# Nanobody mutations against an FeS cluster biogenesis domain-containing protein

An aspartate stood out at the site studied here, an acidic residue in a loop that continued with glycine, valine and glycine. It belonged to the target, an FeS cluster biogenesis domain-containing protein from Liquorilactobacillus, possibly represented by a single domain. Nothing was assayed; all structures and effects on binding were model predictions.

Target sequence: MFLKITPAVQKRLNKYLKQPALKVLLNFDDGVGLYSRVQATCSLEVNFNLIIVNSSADLTDFDSQVNTSMGSFLIKGYSKEFLDEKNRLFLTKFGSLCLTGDRTGLIANNLPIIDLSQTTEKPKIGLEPIDEIAN

Starting nanobody: DVQLVESGGGLVQAGGSLRLSCAASGFTFSRYSMYWGRQAPGKGREWVSLINPNGRHTAYAKSVKGRFTISRDNAKNTLYLQMNNLKPEDTALYYCARPQPRRGRLALWGQGTQVTVSS

In silico complex, binder last:
Amino acid sequence: MFLKITPAVQKRLNKYLKQPALKVLLNFDDGVGLYSRVQATCSLEVNFNLIIVNSSADLTDFDSQVNTSMGSFLIKGYSKEFLDEKNRLFLTKFGSLCLTGDRTGLIANNLPIIDLSQTTEKPKIGLEPIDEIAN
Amino acid sequence: DVQLVESGGGLVQAGGSLRLSCAASGFTFSRYSMYWGRQAPGKGREWVSLINPNGRHTAYAKSVKGRFTISRDNAKNTLYLQMNNLKPEDTALYYCARPQPRRGRLALWGQGTQVTVSS
Repeated sequence: MFLKITPAVQKRLNKYLKQPALKVLLNFDDGVGLYSRVQATCSLEVNFNLIIVNSSADLTDFDSQVNTSMGSFLIKGYSKEFLDEKNRLFLTKFGSLCLTGDRTGLIANNLPIIDLSQTTEKPKIGLEPIDEIAN
Repeated sequence: DVQLVESGGGLVQAGGSLRLSCAASGFTFSRYSMYWGRQAPGKGREWVSLINPNGRHTAYAKSVKGRFTISRDNAKNTLYLQMNNLKPEDTALYYCARPQPRRGRLALWGQGTQVTVSS
């Protein structure tokens, strides 16, 4: 399983990956875990995002990795089911980050990059209420 | 084929209890977060609860917190919702769901089980 990172995306990530203490999480944001910050809404968005963390991060849920053209990214092992053997992370002409697989096609679009590299505190536990908005 | 089949709904008086079940097949149940949602007549879908793959983390909507309990039995491929102190506003079609990232939303859900709470 491999994730090709295009030159345009590499330019965005290079400042983080020059720092050996930092790690990149390819995070399946399913509303659960320390790094799931999904807001309670009537429609939970289930997507991938990228999270930059430092050496103080609790990585309990990130029990696997994926090899990329920029080294290894950490991943929730169960989310590998949504990836192909060959995957690609690129920017659209509108600057949005997209993830595709060679058999699946579009896996996720509009992935945010969340920079927690300067976080000195552990993030909130990912047991936030799913929907606190009256419907 | 991937299937989710809800059961355990029915008619119950206010203050009563029901236990919903969701039988999962066609996928590795223990690897997925699972969700309960509901839809009342004439209203949009409402998130009720979620549980992570190993069952260690749960979350609830404010309207049900303290009254409803989500659980799972990975050996039986079954998701549960214990509903206590039911209120007429809990009347809805209840469904379980598995996350599917391809569309950025819940893409796999069952046909649902009707819960009707009489006053």

Each round mutated the parent sequence, meaning the best nanobody so far. Numbering ran sequentially along each chain, without an antibody scheme.

## Round 1: Ser33Arg + Leu50Val

The starting nanobody could not be placed reliably on the target, so its Ser33 (CDR1) and Leu50 (CDR2) had no assignable partners. Replacing them with a long, cationic arginine and a smaller valine was computed to be unfavorable. Placement remained uncertain, leaving no contacts to explain why.

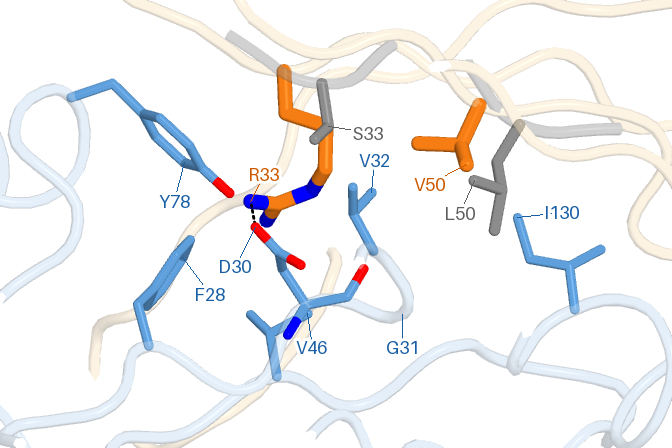
Ser33Arg + Leu50Val with target Asp30, Gly31 and Val32, showing old side chains in gray, new ones in orange and target residues in blue. Each close-up shows one of several predicted models, with close polar atoms joined by dashes; the description keeps to bonds found in a majority of the models.

## Round 2: Leu50Phe + Gln100Phe

Phenylalanine replaced the binder's Leu50 and, in CDR3, Gln100, neither of which had defined contacts. The pair was computed to be unfavorable, and the added aromatic surface did not settle the binding mode.

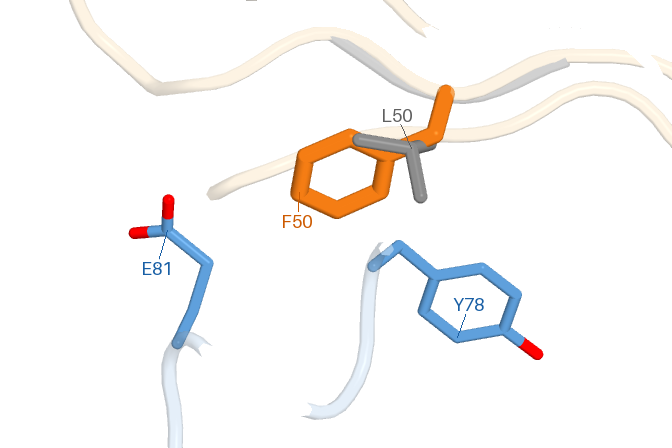
Leu50Phe with target Tyr78 and Glu81, the old binder superimposed on the new pose.

## Round 3: Leu50Ile + Gly104Leu

Binder Leu50 became its β-branched isomer, and flexible Gly104 in CDR3, also without a known partner, became leucine. The computed effect was roughly neutral. The orientation stayed unresolved, and the parent sequence was kept.

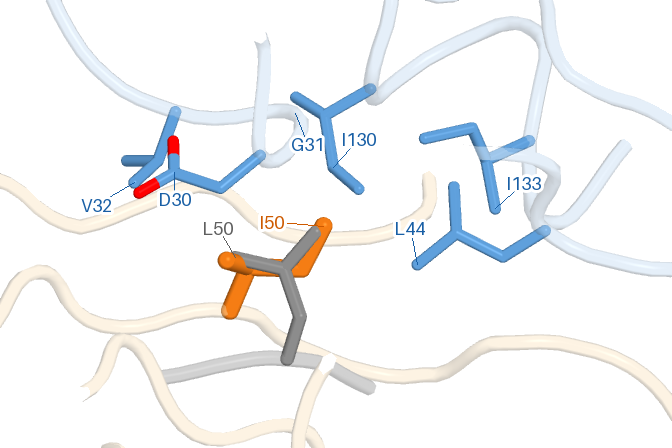
Leu50Ile with target Asp30, Gly31, Val32 and Leu44.

## Round 4: Thr58Trp + Arg105Trp

Tryptophans replaced two unplaced binder residues, Thr58 in CDR2 and Arg105 in CDR3. This was computed to be unfavorable. Adding bulk while removing a positive charge yielded no dependable interface.

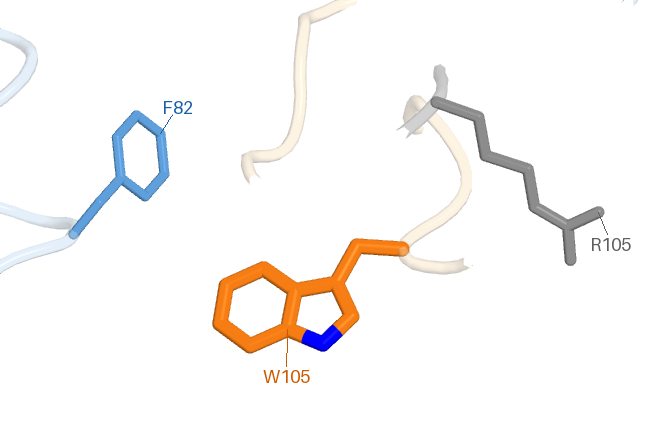
Arg105Trp with target Phe82, the old binder overlaid on the new pose.

## Round 5: Ser33Tyr + Pro99Met

The binder's Ser33 became tyrosine and its rigid CDR3 Pro99 became methionine; neither had established contacts. The mutations were computed to make little difference and were not retained. Docking was still ambiguous.

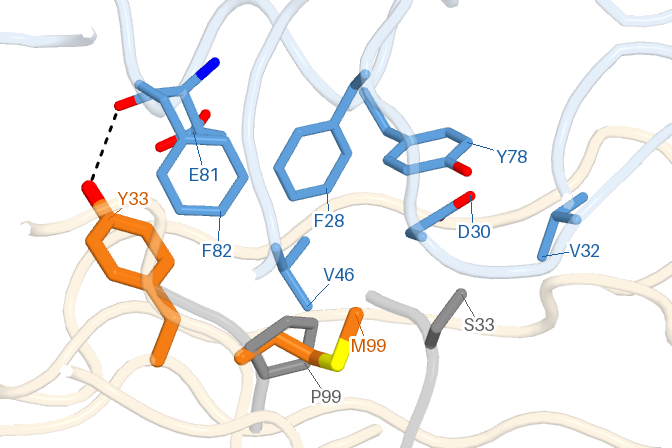
Ser33Tyr + Pro99Met with target Phe28, Asp30, Val46 and Tyr78.

## Round 6: Leu50Met + His57Ile

In the binder's CDR2, whose partners were unknown, Leu50 became a more flexible methionine and His57 a nonpolar isoleucine. The computed result was unfavorable, with no trustworthy geometry to suggest a cause.

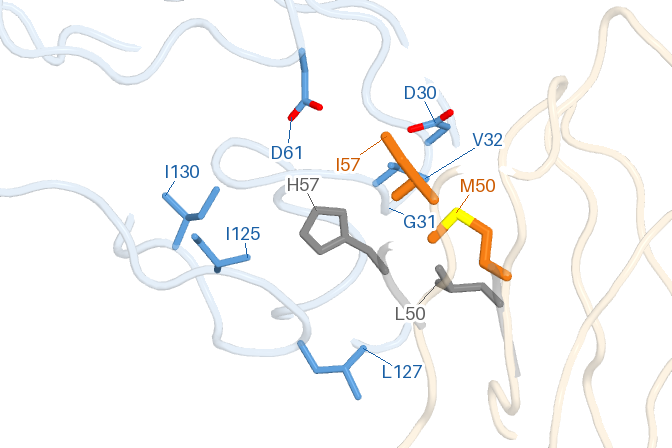
Leu50Met + His57Ile with target Asp30, Gly31 and Val32.

## Round 7: Arg31Val + Pro53Met

Binder Arg31 (CDR1) and Pro53 (CDR2), both lacking assigned contacts, gave way to valine and methionine. Removing the charge and the backbone constraint together was computed to be unfavorable. The complex was again too uncertain to interpret.

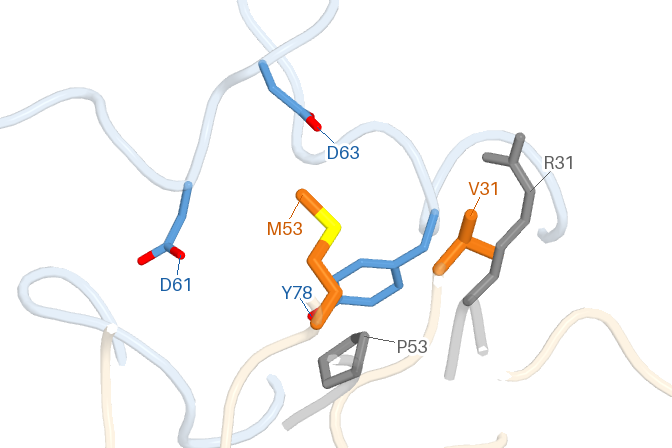
Arg31Val + Pro53Met with target Asp61, Asp63 and Tyr78.

## Round 8: His57Tyr + Arg105Asn

Still in the unplaced starting nanobody, His57 became tyrosine and Arg105 became a short, neutral asparagine. The combination was computed to be strongly favorable and became the parent sequence.

The binder now adopted a defined orientation. Its Tyr57 lay against target Val32 and Gly33, while its Asn105 grazed target Leu44, Glu45 and Val46. Glycine leaves the backbone accessible to a flat ring, which may have suited tyrosine, but neither mutation was tried alone.

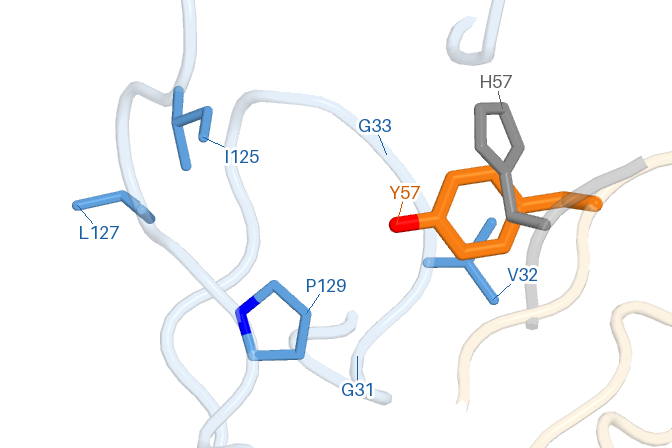
His57Tyr with target Gly31, Val32 and Gly33.

## Round 9: Pro99Gln + Asn105Arg

Binder Pro99, which rested on target Phe28 and Val46, became glutamine, and Asn105, at the edge of target residues 44–46, reverted to arginine. The change was computed to be strongly unfavorable. The defined orientation vanished even with Tyr57 present. A polar amide may have suited the hydrophobic patch poorly, or arginine may have been too long.

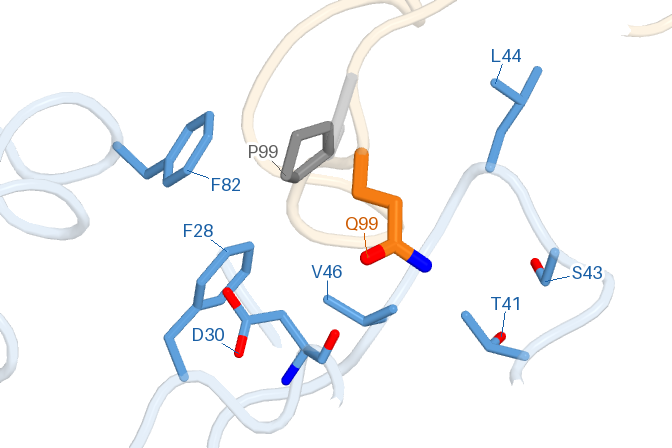
Pro99Gln with target Phe28, Val46 and Phe82.

## Round 10: Arg31Tyr + Asn105Asp

Tyrosine replaced binder Arg31, which formed a salt bridge with target Glu81, and aspartate replaced Asn105, which brushed target Glu45. The computed effect was highly unfavorable, and the binder could no longer be placed reliably. Losing an ion pair and putting a carboxylate near Glu45 were both plausible causes.

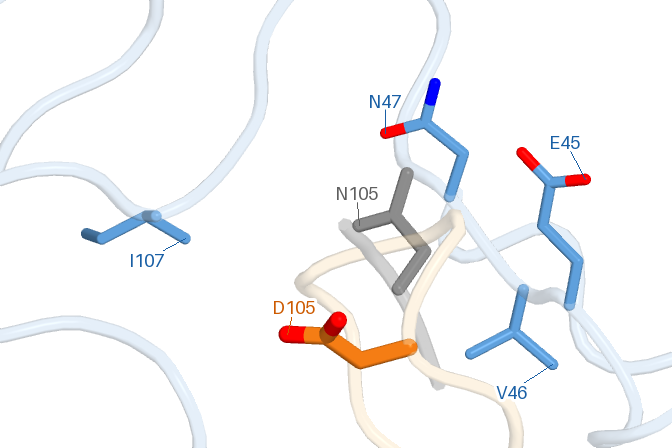
Asn105Asp with target Glu45, Val46 and Asn47, the variant superimposed on the earlier design's pose.

## Round 11: Gln100Leu + Ala107Phe

In CDR3, Gln100 and Ala107 made only glancing contact with target Val46 and Leu44, respectively. Mutating them to leucine and phenylalanine was computed to be strongly unfavorable. No clear binding mode survived. Although both target neighbors were hydrophobic, there may have been too little room for the new shapes.

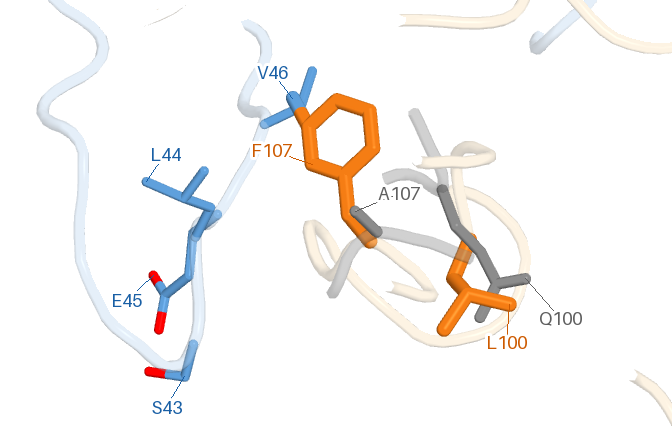
Gln100Leu + Ala107Phe with target Leu44, Glu45 and Val46.

## Round 12: Tyr35Phe + Asn105Gln

Binder Tyr35 (CDR1) hydrogen-bonded to the backbone of target Asp30 and lay against Asp30 and Leu44. Its hydroxyl was removed, and the lightly engaged Asn105 was lengthened to glutamine. Together these were computed to be highly unfavorable.

Phe35 contacted target Asp30, Leu44 and Val46 without the hydrogen bond, and Gln105 had no persistent partner. A new contact between binder Arg103 and target Asn109 did not compensate. The hydroxyl probably mattered, although position 105 could have shared the cost.

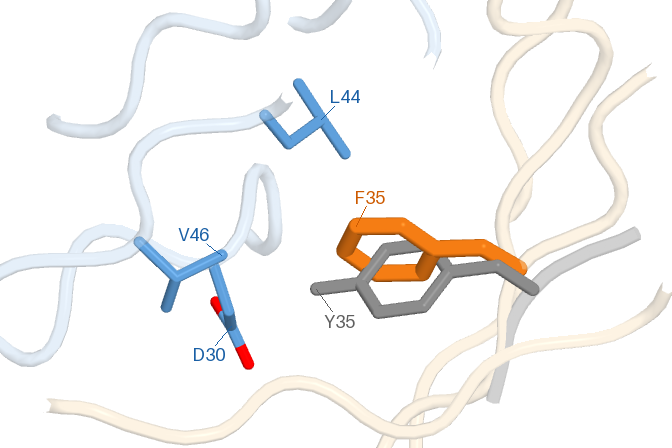
Tyr35Phe with target Asp30, Leu44 and Val46.

## Round 13: Pro53Phe + Ala107Asp

Binder Pro53, which sat against target Tyr78, became phenylalanine, and Ala107, which skimmed target Leu44, became aspartate. The pair was computed to be strongly unfavorable, and placement became uncertain. Crowding at Tyr78, an altered CDR2 backbone or a charge beside leucine could each have contributed.

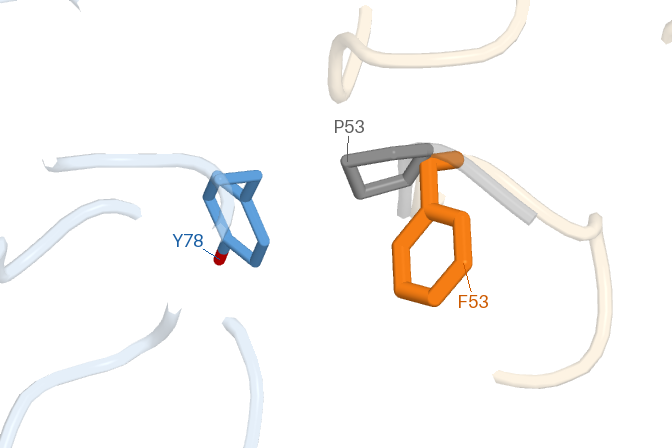
Pro53Phe with target Tyr78.

## Round 14: Ser33Thr + Arg102Ile

Binder Ser33 hydrogen-bonded to target Asp30, while Arg102 in CDR3 scarcely reached target Leu106 and Ile107. Their mutation to threonine and isoleucine was computed to be favorable, and both were carried into the parent sequence.

Thr33 kept the hydrogen bond and added packing against target Asp30 and Val32, and Ile102 settled onto Leu106 and Ile107. Better nonpolar contact at either or both positions probably explained the gain.

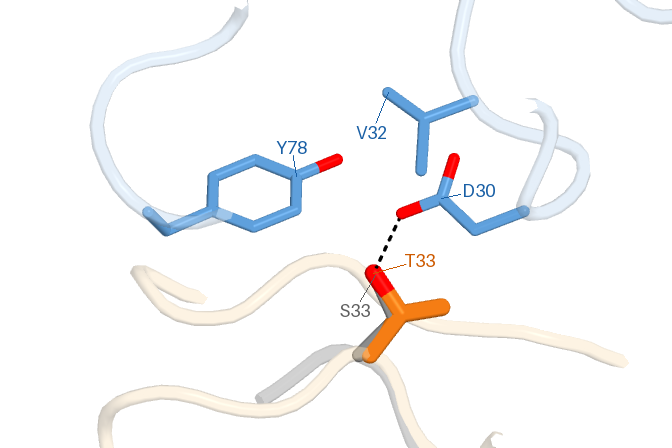
Ser33Thr with target Asp30, Val32 and Tyr78.

## Round 15: Arg31Tyr + Asn105Arg

Tyrosine replaced binder Arg31, which lay along target Glu81 in an ion pair, and arginine replaced Asn105, now packed against target Glu45. The computed outcome was unfavorable.

The binder shifted. Tyr31 still touched Glu81 and neighboring Tyr32 gained a hydrogen bond to it, but the salt bridge was gone and Arg105 found no lasting contact. Either loss might have outweighed the new bond.

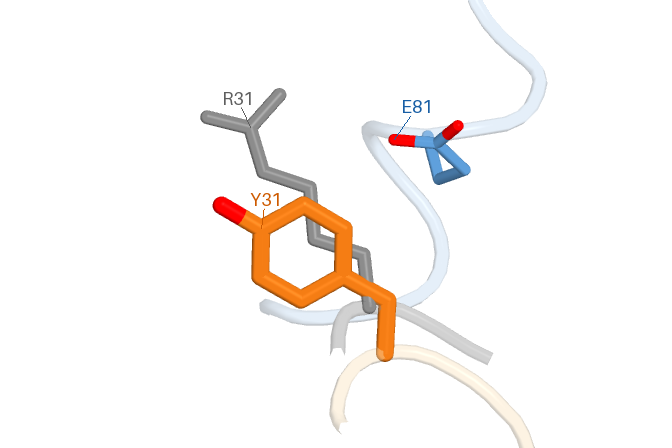
Arg31Tyr with target Glu81.

## Round 16: Tyr57Thr + Ile102Phe

Binder Tyr57 covered target Val32 and Gly33 and hydrogen-bonded to the Gly33 backbone and to Gln39, while binder Ile102 contacted target Leu106 and Ile107. Substituting threonine and phenylalanine, respectively, was computed to be unfavorable.

In a shifted pose, Thr57 only grazed Val32, and Phe102 retained Leu106 alone. Threonine was probably too short to reach tyrosine's partners, and the phenyl ring may have fitted the aliphatic patch less well.

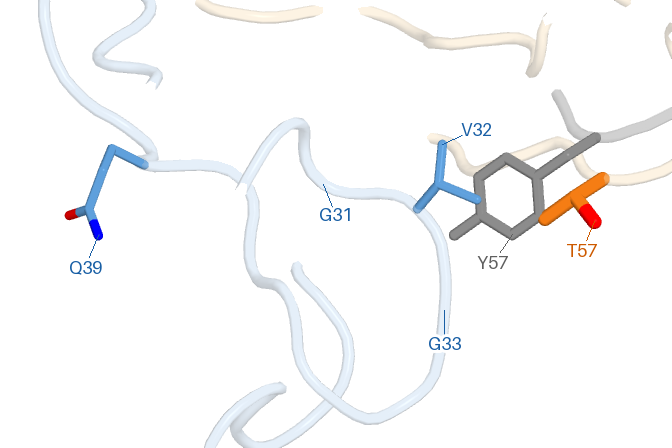
Tyr57Thr with target Val32, Gly33 and Gln39.

## His57Tyr + Arg105Asn + Ser33Thr + Arg102Ile

The best design overall carried these mutations from rounds 8 and 14. It was computed to be far more favorable than the start, with moderate confidence in its predicted interface.

Final nanobody: DVQLVESGGGLVQAGGSLRLSCAASGFTFSRYTMYWGRQAPGKGREWVSLINPNGRYTAYAKSVKGRFTISRDNAKNTLYLQMNNLKPEDTALYYCARPQPIRGNLALWGQGTQVTVSS

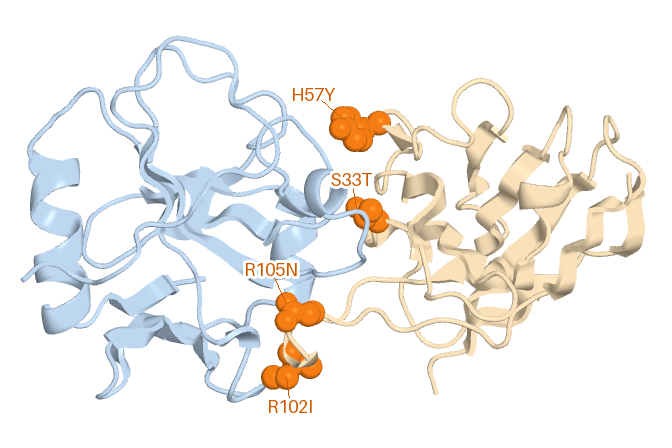
The whole final complex, with the target pale blue, the binder pale orange and side chains differing from the start as orange spheres.

## What the predictions favored

At the target's Asp30–Gly33 loop, the predictions favored side chains combining a hydroxyl with packing surface: binder Thr33, Tyr35 and Tyr57, supported by Leu50 and Asn52. Compact nonpolar residues suited the hydrophobic patches, with binder Pro99 and Pro101 on target Phe28, Pro53 on Tyr78, Ile102 on Leu106 and Ile107, and Ala107 on Leu44. Framework Trp47, never varied, also covered target Gln39, Cys42 and Leu44. The target's glutamates differed: Glu81 paired with the binder's cationic Arg31, whereas Glu45 was best served by short, neutral Asn105.

Because mutations came in pairs, these preferences were inferences. Within that limit, the predictions argued against removing the binder's charge at 31, hydroxyl at 35 or ring at 57, replacing the prolines at 53 and 99, and placing bulky or charged side chains at 105 or 107.